# A helical minibinder against an MPN domain-containing protein

The site on this target, an MPN domain-containing protein from Gammaproteobacteria, posed a problem of mixed chemistry. Its helices present leucine, isoleucine and alanine close to charged arginine and glutamate, so a binder has to cover nonpolar surface while leaving the neighbouring charges with water or a partner. All binding outcomes described here, and all structures, were computed rather than measured.

Target sequence: MRARSRVRESTVVRTAPPEGAVRTREDRTISQALRILEQRLVGAGVLLNEVATCGAFFQLRLGSEEREHFEVAFLNAQHQLIAVERLFSGTVDGAEVHPRIVAQRALALNASAVLVAHNHPSGRSEPSALDRALTTRLKSALGLVAVRLLDHFVVTTREATSMAARGWV

Starting minibinder, 76 residues: SDEERDGLETMRRFLIMVGFIVFLIPLDASEEQRKSYYDIIEEMVKLFLDVVDLPEIRREFLSRVRSLVEDYERRR

The predicted pose of the binder on its target:
Amino acid sequence: MRARSRVRESTVVRTAPPEGAVRTREDRTISQALRILEQRLVGAGVLLNEVATCGAFFQLRLGSEEREHFEVAFLNAQHQLIAVERLFSGTVDGAEVHPRIVAQRALALNASAVLVAHNHPSGRSEPSALDRALTTRLKSALGLVAVRLLDHFVVTTREATSMAARGWV
Amino acid sequence: SDEERDGLETMRRFLIMVGFIVFLIPLDASEEQRKSYYDIIEEMVKLFLDVVDLPEIRREFLSRVRSLVEDYERRR
């Protein structure tokens, strides 16, 4: 039987919380659930090889974030998840996303492929021209070190858009 | 109401997560592997019930989770 990580249970005194505290509790609970999933997925060597599944994964992680974040899922040659890292935050564009950092992490983790994603807090899931240009630069940079860029997802609270499905990867 | 709307949105997010977990279970998973995924689902259920108090939404959530697991077990 696999021993579970013991996390101290926080005791919350039941009082009437502020309105915003309810949403914050829900968001923290989702974050906790995602951390549990990430740990178990890495340990189990889960395959991330379907567009809908990968999109849902990133949508859950990023779709409700108030700021733009750029995350990378690093995969081995069998497309099993090695790690997921949030490498850049703030305005996600060509100037703020540094392909050399993504390549550095891929090499450090011995990744053969990556999936990348960022969110649009505006709620518009359509990739911009800047997103497409970034994707092209990332693909080229990673290709030089034999790391495949498999897809770039643009996510919102409602959906995830695969740039590979659009022919843009 | 706002509470009802928030509860339904939370249920949607958790159901996507549970569906994701169920999809990941290999069809040829060992009993030990299946138990590991079922433990994760149970923890997601506990976390959902801790933040959503509306009885009808809780009931719907549990029904939908049960359906997802039963569909996997049927295909196995």

Each variant was built on the template, meaning the best design up to that point.

## Contacts across helices 1 and 2

Variant 1 made three substitutions in binder helix 2: S to D at position 36, L to Y at 47 and V to W at 51. It was predicted to leave the binder far less able to bind the target. In the template, S36 grazed target R40, L47 lay against target T29 and A33, and V51 against target R25 and E26. The variant could not be placed reliably. Two aromatic rings may have crowded the target helix, although no substitution was tested alone.

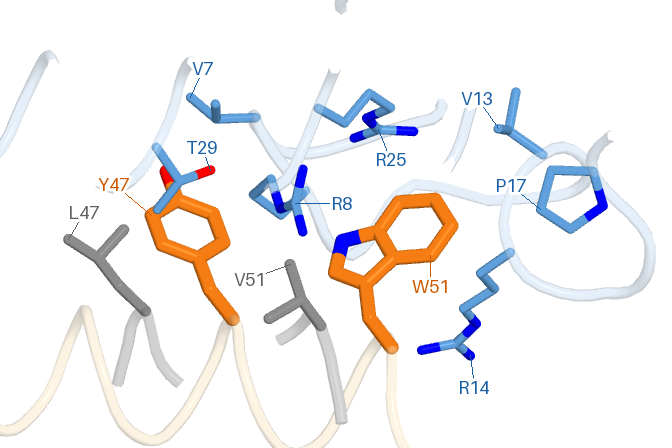
V to W at position 51 and L to Y at 47 near target R25 and T29, with old side chains gray, new ones orange and target residues blue. These views use one predicted model apiece and draw its polar contacts as dashes; the discussion ignores those that don't recur across predictions.

For variant 2, with F to L at position 14, Y to F at 37 and V to I at 51, the computed affinity declined steeply. F14, on helix 1, had covered target T29 and I30, while on helix 2, Y37 had brushed target A44 and V51 had met target R25 and E26. All three changes were chemically mild, yet no dependable complex emerged to show which one mattered.

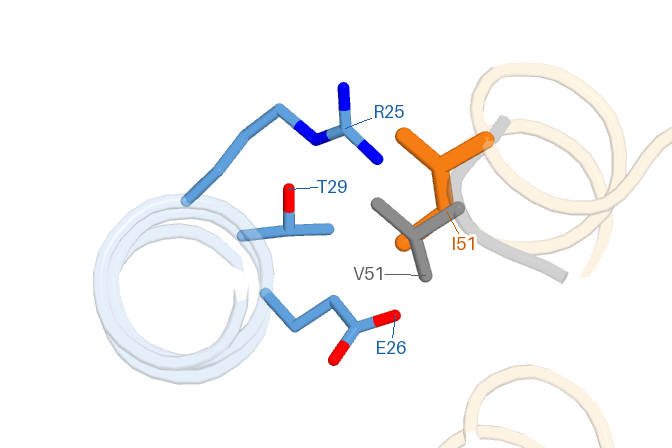
V to I at position 51, beside target R25, E26 and T29.

Variant 3 altered helix 1, with R to H at position 12, F to Y at 14 and F to M at 20. Put simply, it was expected to stick far less tightly, and its placement was uncertain. R12 had only skimmed target T157, but F14 had rested on target T29 and I30, and F20 among target L37, L41, T53 and F57. Adding a hydroxyl to one ring or replacing the other with a flexible chain could each have spoiled nonpolar packing. The starting design remained the template.

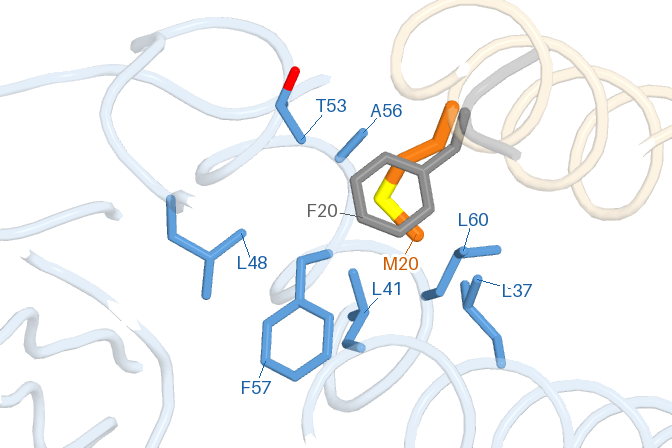
F to M at position 20, among target L37, L41, T53 and F57.

Following D to R at position 6 and M to I at 17, both in helix 1, variant 4 was predicted to bind more tightly. D6 had hardly reached target E26, which shares its negative charge, whereas R6 lay against it and formed a salt bridge. I17 kept methionine's contacts with target L34 and L60 but lost A33. The new charge pair was a plausible source of the gain, though it was not isolated. Both substitutions entered the template.

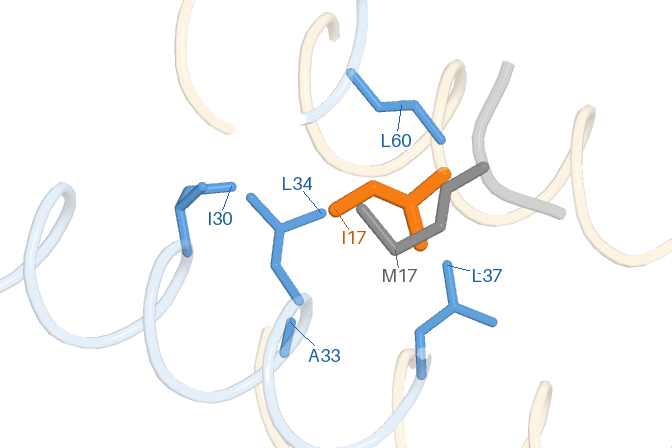
M to I at position 17, facing target A33, L34 and L60.

Variant 5, I to A at position 16, was modelled as far better able to bind. On helix 1, I16 had pressed on target L60, which alanine scarcely reached, and on helix 2, M44 gained a contact with target L37. The branched side chain may have propped the surfaces apart, so that trimming it let the binder settle. A16 was carried forward.

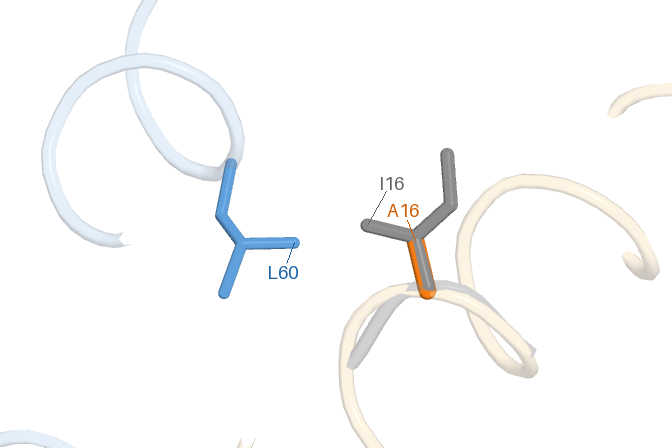
I to A at position 16, next to target L60.

## The central nonpolar patch and its borders

For variant 6, M to A at position 44, the predicted affinity fell sharply. M44 had extended from helix 2 to target A33, I36 and L37, and with alanine there the binder had no reliable placement. A lone methyl group probably left too much of this nonpolar surface uncovered. The template kept M44.

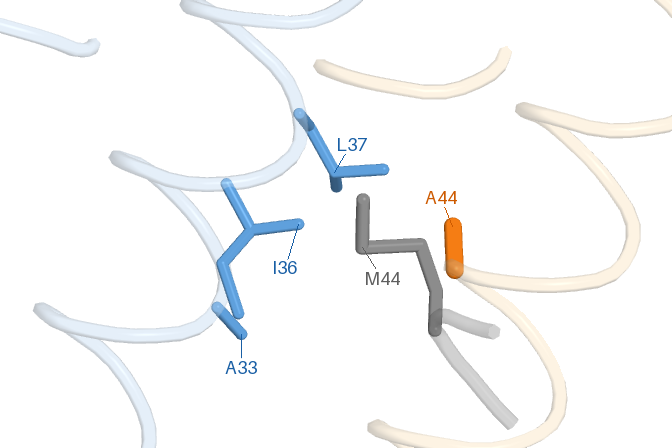
M to A at position 44, opposite target A33, I36 and L37.

Variant 7 combined D to L at position 2 with E to D at 43. In short, it was expected to stick about as before. Near the start of helix 1, L2 replaced a like-charge approach to target E19 with a packing contact. On helix 2, D43 preserved the salt bridge to target R40, suggesting that either acid could reach it. Neither substitution was kept.

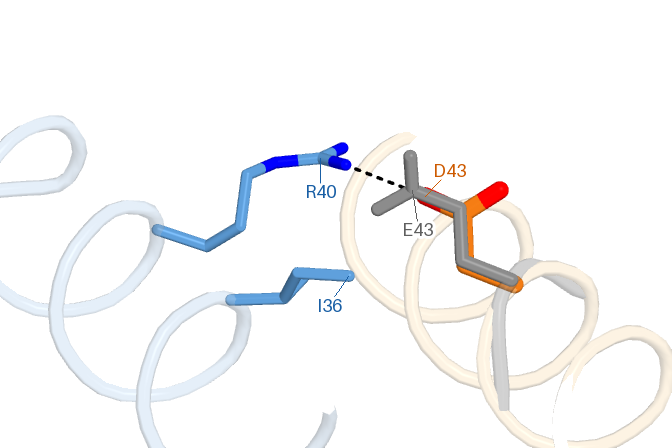
E to D at position 43, with target I36 and R40.

After I to M at position 17, F to S at 23 and I to L at 40, variant 8 was predicted to bind more tightly. The restored M17 regained target A33 alongside L34 and L60. S23, late in helix 1, gave up phenylalanine's contact with target T53, and L40 on helix 2 lay against target R40 as isoleucine had.

Elsewhere, binder T10 reached target I30, F20 reached target L41, and R13 traded a salt bridge with target D27 for a hydrogen bond to the backbone of target L60. Binder R6 and L47 lost touch with target V22 and Q32, respectively. These scattered changes suggested a small reseating that no single substitution could be credited with. All three entered the template.

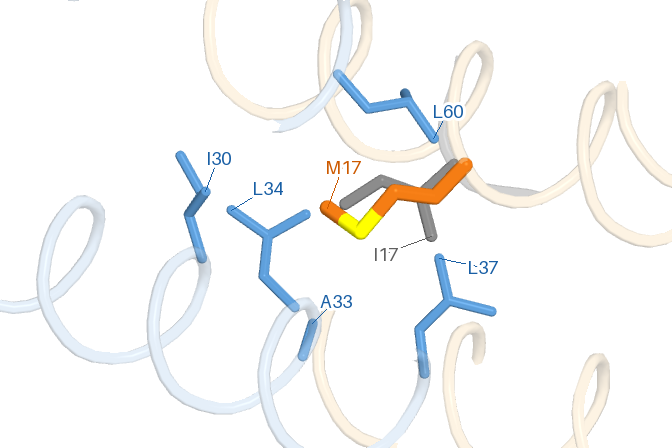
I to M at position 17, facing target A33, L34 and L60.

Variant 9 carried R to I at position 6, R to K at 13 and M to W at 17, and was computed to be far less able to bind. I6 still touched target E26 but could form no salt bridge, and K13 held none of arginine's contacts with target I30, L60 and S64. W17 left target A33 and added L37 and R61. Binder L40 gained target L37, but F20 lost target L37 and L41, and R12 lost its hydrogen bond to target S64. The large indole may have displaced F20, compounding the polar losses. The template was unchanged.

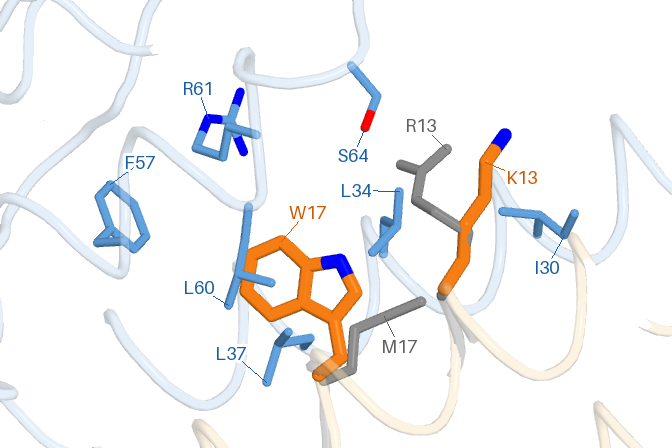
M to W at position 17 and R to K at 13, with target I30, L34, L37, L60, R61 and S64.

For variant 10, M to I at position 44, the modelled affinity held roughly steady. I44 retained target A33 but not I36. Binder M17 exchanged target L60 for I30, S36 gained a hydrogen bond to target R40, and L47 met target Q32. Isoleucine apparently supplied enough nonpolar bulk where alanine had not, but M44 stayed in the template.

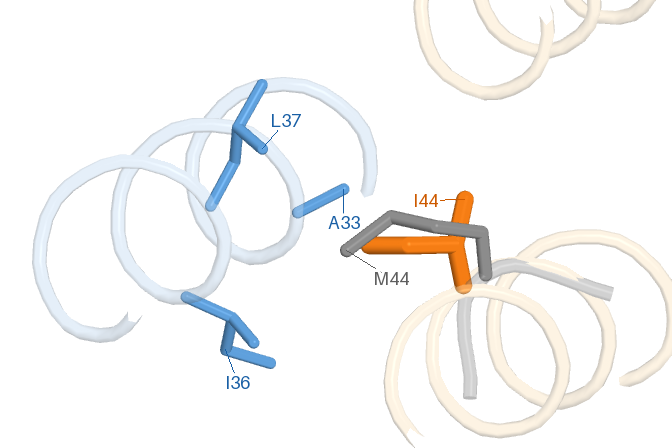
M to I at position 44, opposite target A33, I36 and L37.

Variant 11 had R to H at position 12, R to M at 13 and E to R at 43. Put plainly, it was predicted to stick less tightly. H12 lost the hydrogen bond to target S64. M13 lay against target I30, L34 and L60, but its side chain had no donor for the L60 backbone. R43 kept target I36 while forfeiting the salt bridge to target R40, which gained a hydrogen bond from binder S36. The added contacts seemingly did not repay the lost polar ones, and the variant was set aside.

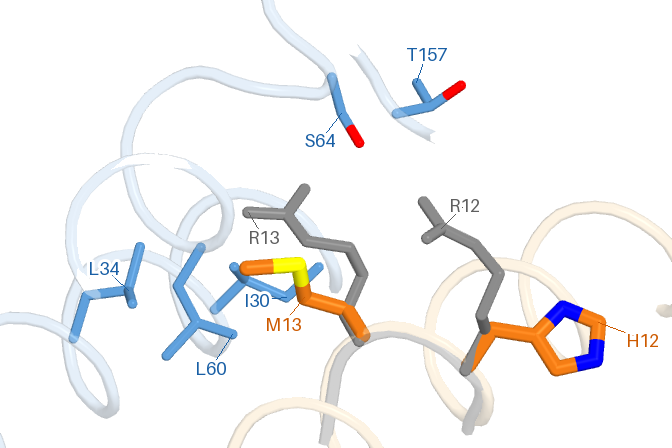
R to M at position 13 and R to H at 12, near target I30, L34, L60 and S64.

Following R to W at position 13, M to Y at 17 and L to I at 24, variant 12 was expected to bind far less tightly. W13 covered target I30 and S64 without bonding to the L60 backbone, and binder R12 lost its bond to target S64. Y17 touched target I30, A33, L34, L37 and L60 and hydrogen-bonded to the I30 backbone, while I24, at the end of helix 1, kept target V46. Tyrosine's wider reach did not rescue the design, perhaps because two new rings disturbed the adjacent polar bonds. Nothing was carried forward.

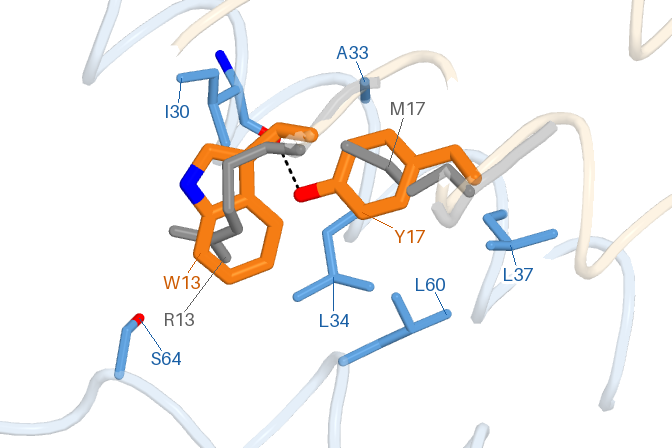
M to Y at position 17 and R to W at 13, among target I30, A33, L34, L37, L60 and S64.

Variant 13, M to Y at position 44, was modelled as about equally able to bind. Y44 rested on target A33 and hydrogen-bonded to its backbone, but lost I36. Binder S36 gained a hydrogen bond to target R40, while E43 lost its salt bridge there and F20 lost target L41. Together with the alanine and isoleucine results, this suggested that position 44 needed bulk more than one exact shape. Methionine was retained.

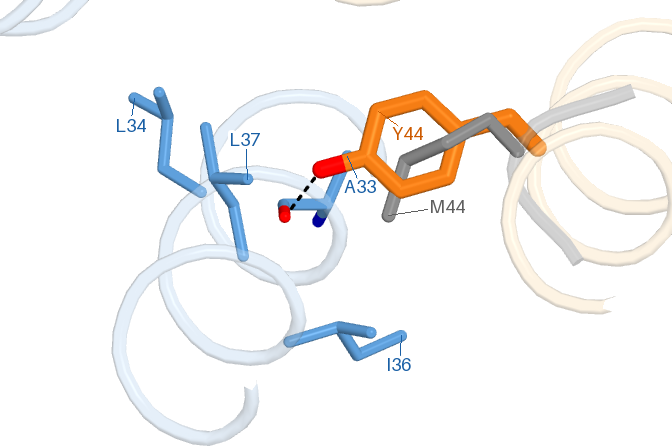
M to Y at position 44, with target A33, L34, I36 and L37.

## The first half of helix 1 and the periphery

For variant 14, R to Y at position 6, the computed affinity stayed about level. Y6 gave up the salt bridge to target E26, instead lying against target E19 and V22 and hydrogen-bonding to E19. Binder T10 left target I30 and hydrogen-bonded to E26. This edge appeared to accept alternative polar arrangements, and the template kept R6.

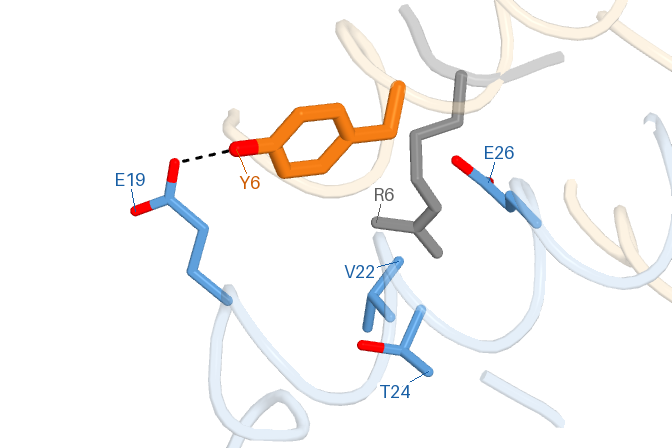
R to Y at position 6, near target E19, V22 and E26.

Variant 15 brought together R to N at position 6, F to N at 14 and A to W at 16. Simply put, it was predicted to stick far less tightly, and no trustworthy complex was obtained. In the template, R6 paired with target E26, F14 covered target T29, I30 and A33, and A16 just grazed target L60. Losing the charge pair, removing the ring or crowding L60 could each have contributed. The variant was dropped.

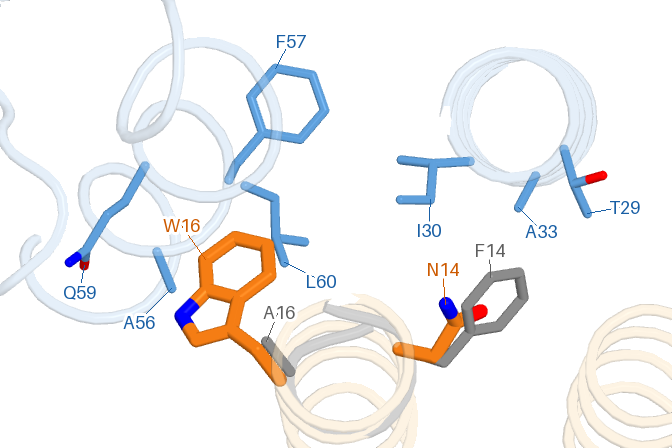
F to N at position 14 and A to W at 16, laid onto the template's pose, with target T29, I30, A33 and L60.

With T to E at position 10 and F to N at 14, variant 16 was expected to bind far less tightly. T10 and F14 had both contacted target I30, with F14 also spanning T29 and A33, and their replacements could not be placed with confidence. Asparagine is a poor cover for nonpolar surface, and the new glutamate might have been repelled by target E26. The two effects could not be separated, and the template stood.

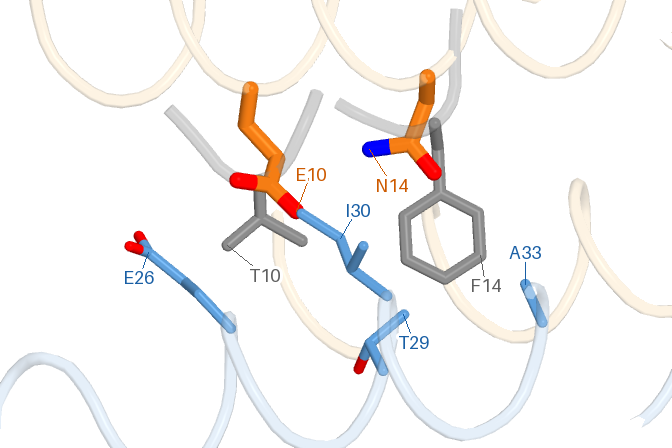
F to N at position 14 and T to E at 10, beside target E26, T29, I30 and A33.

Variant 17, R to K at position 13, was predicted to leave the binder less able to bind. K13 retained target I30 but lost S64 and the hydrogen bond to the L60 backbone. Since the positive charge was conserved, the likely loss was arginine's longer reach and its flat guanidinium group, which offers hydrogen bonds in several directions. R13 was kept.

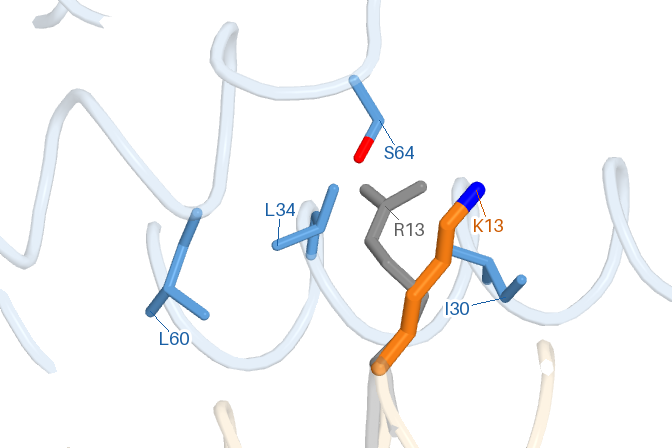
R to K at position 13, with target I30, L60 and S64.

For variant 18, R to T at position 66, the modelled affinity held about steady. Neither side chain made lasting contact with the target from this position on helix 3, which probably explained the indifference. The substitution was not adopted.

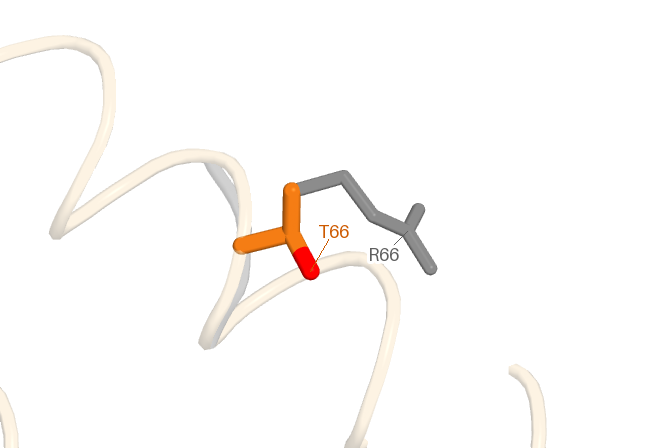
R to T at position 66, with no target residue near enough to be drawn.

## The interface as a whole

The best design overall was variant 8, which had a confidently modelled interface and was predicted to bind far better than the start. Its net substitutions were D to R at position 6, I to A at 16, F to S at 23 and I to L at 40.

Final sequence: SDEERRGLETMRRFLAMVGFIVSLIPLDASEEQRKSYYDLIEEMVKLFLDVVDLPEIRREFLSRVRSLVEDYERRR

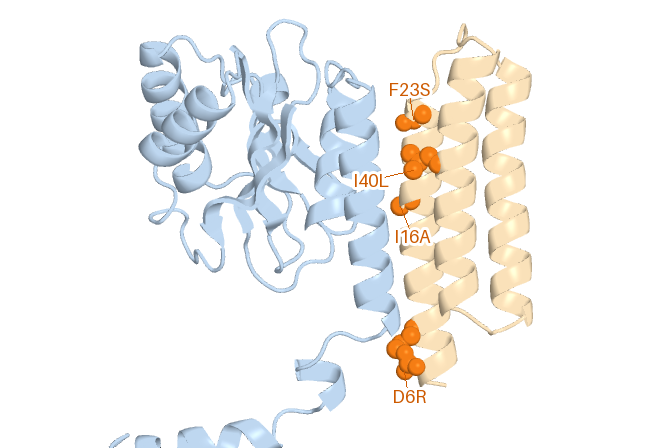
The whole final complex, with the target pale blue, the binder pale orange and side chains that differ from the start as orange spheres.

The predictions favored a nonpolar stripe along binder helix 1. F14 covered target T29, I30 and A33, M17 met target A33, L34 and L60, and F20 sat among target L37, L41, T53, A56, F57 and L60, with binder I21 and L24 extending the stripe. On helix 2, position 44 needed a sizeable, largely nonpolar side chain over target A33, where methionine, isoleucine and tyrosine served about equally. Binder L47 and V51 continued along the same target helix. Position 16, beside target L60, did best when small.

At the rim, the predictions favored arginine at position 13, bonding to the backbone of target L60, and even lysine fell short. Binder R12 bonded to target S64, position 6 accepted arginine or tyrosine, and either acid at position 43 could pair with target R40.

The clearest things to avoid were isoleucine at 16, alanine at 44 and the loss of R13. The predictions also disfavored replacing F14 or F20 and placing large aromatics at 16, 17, 47 or 51, although those warnings rested only on variants with several substitutions at once.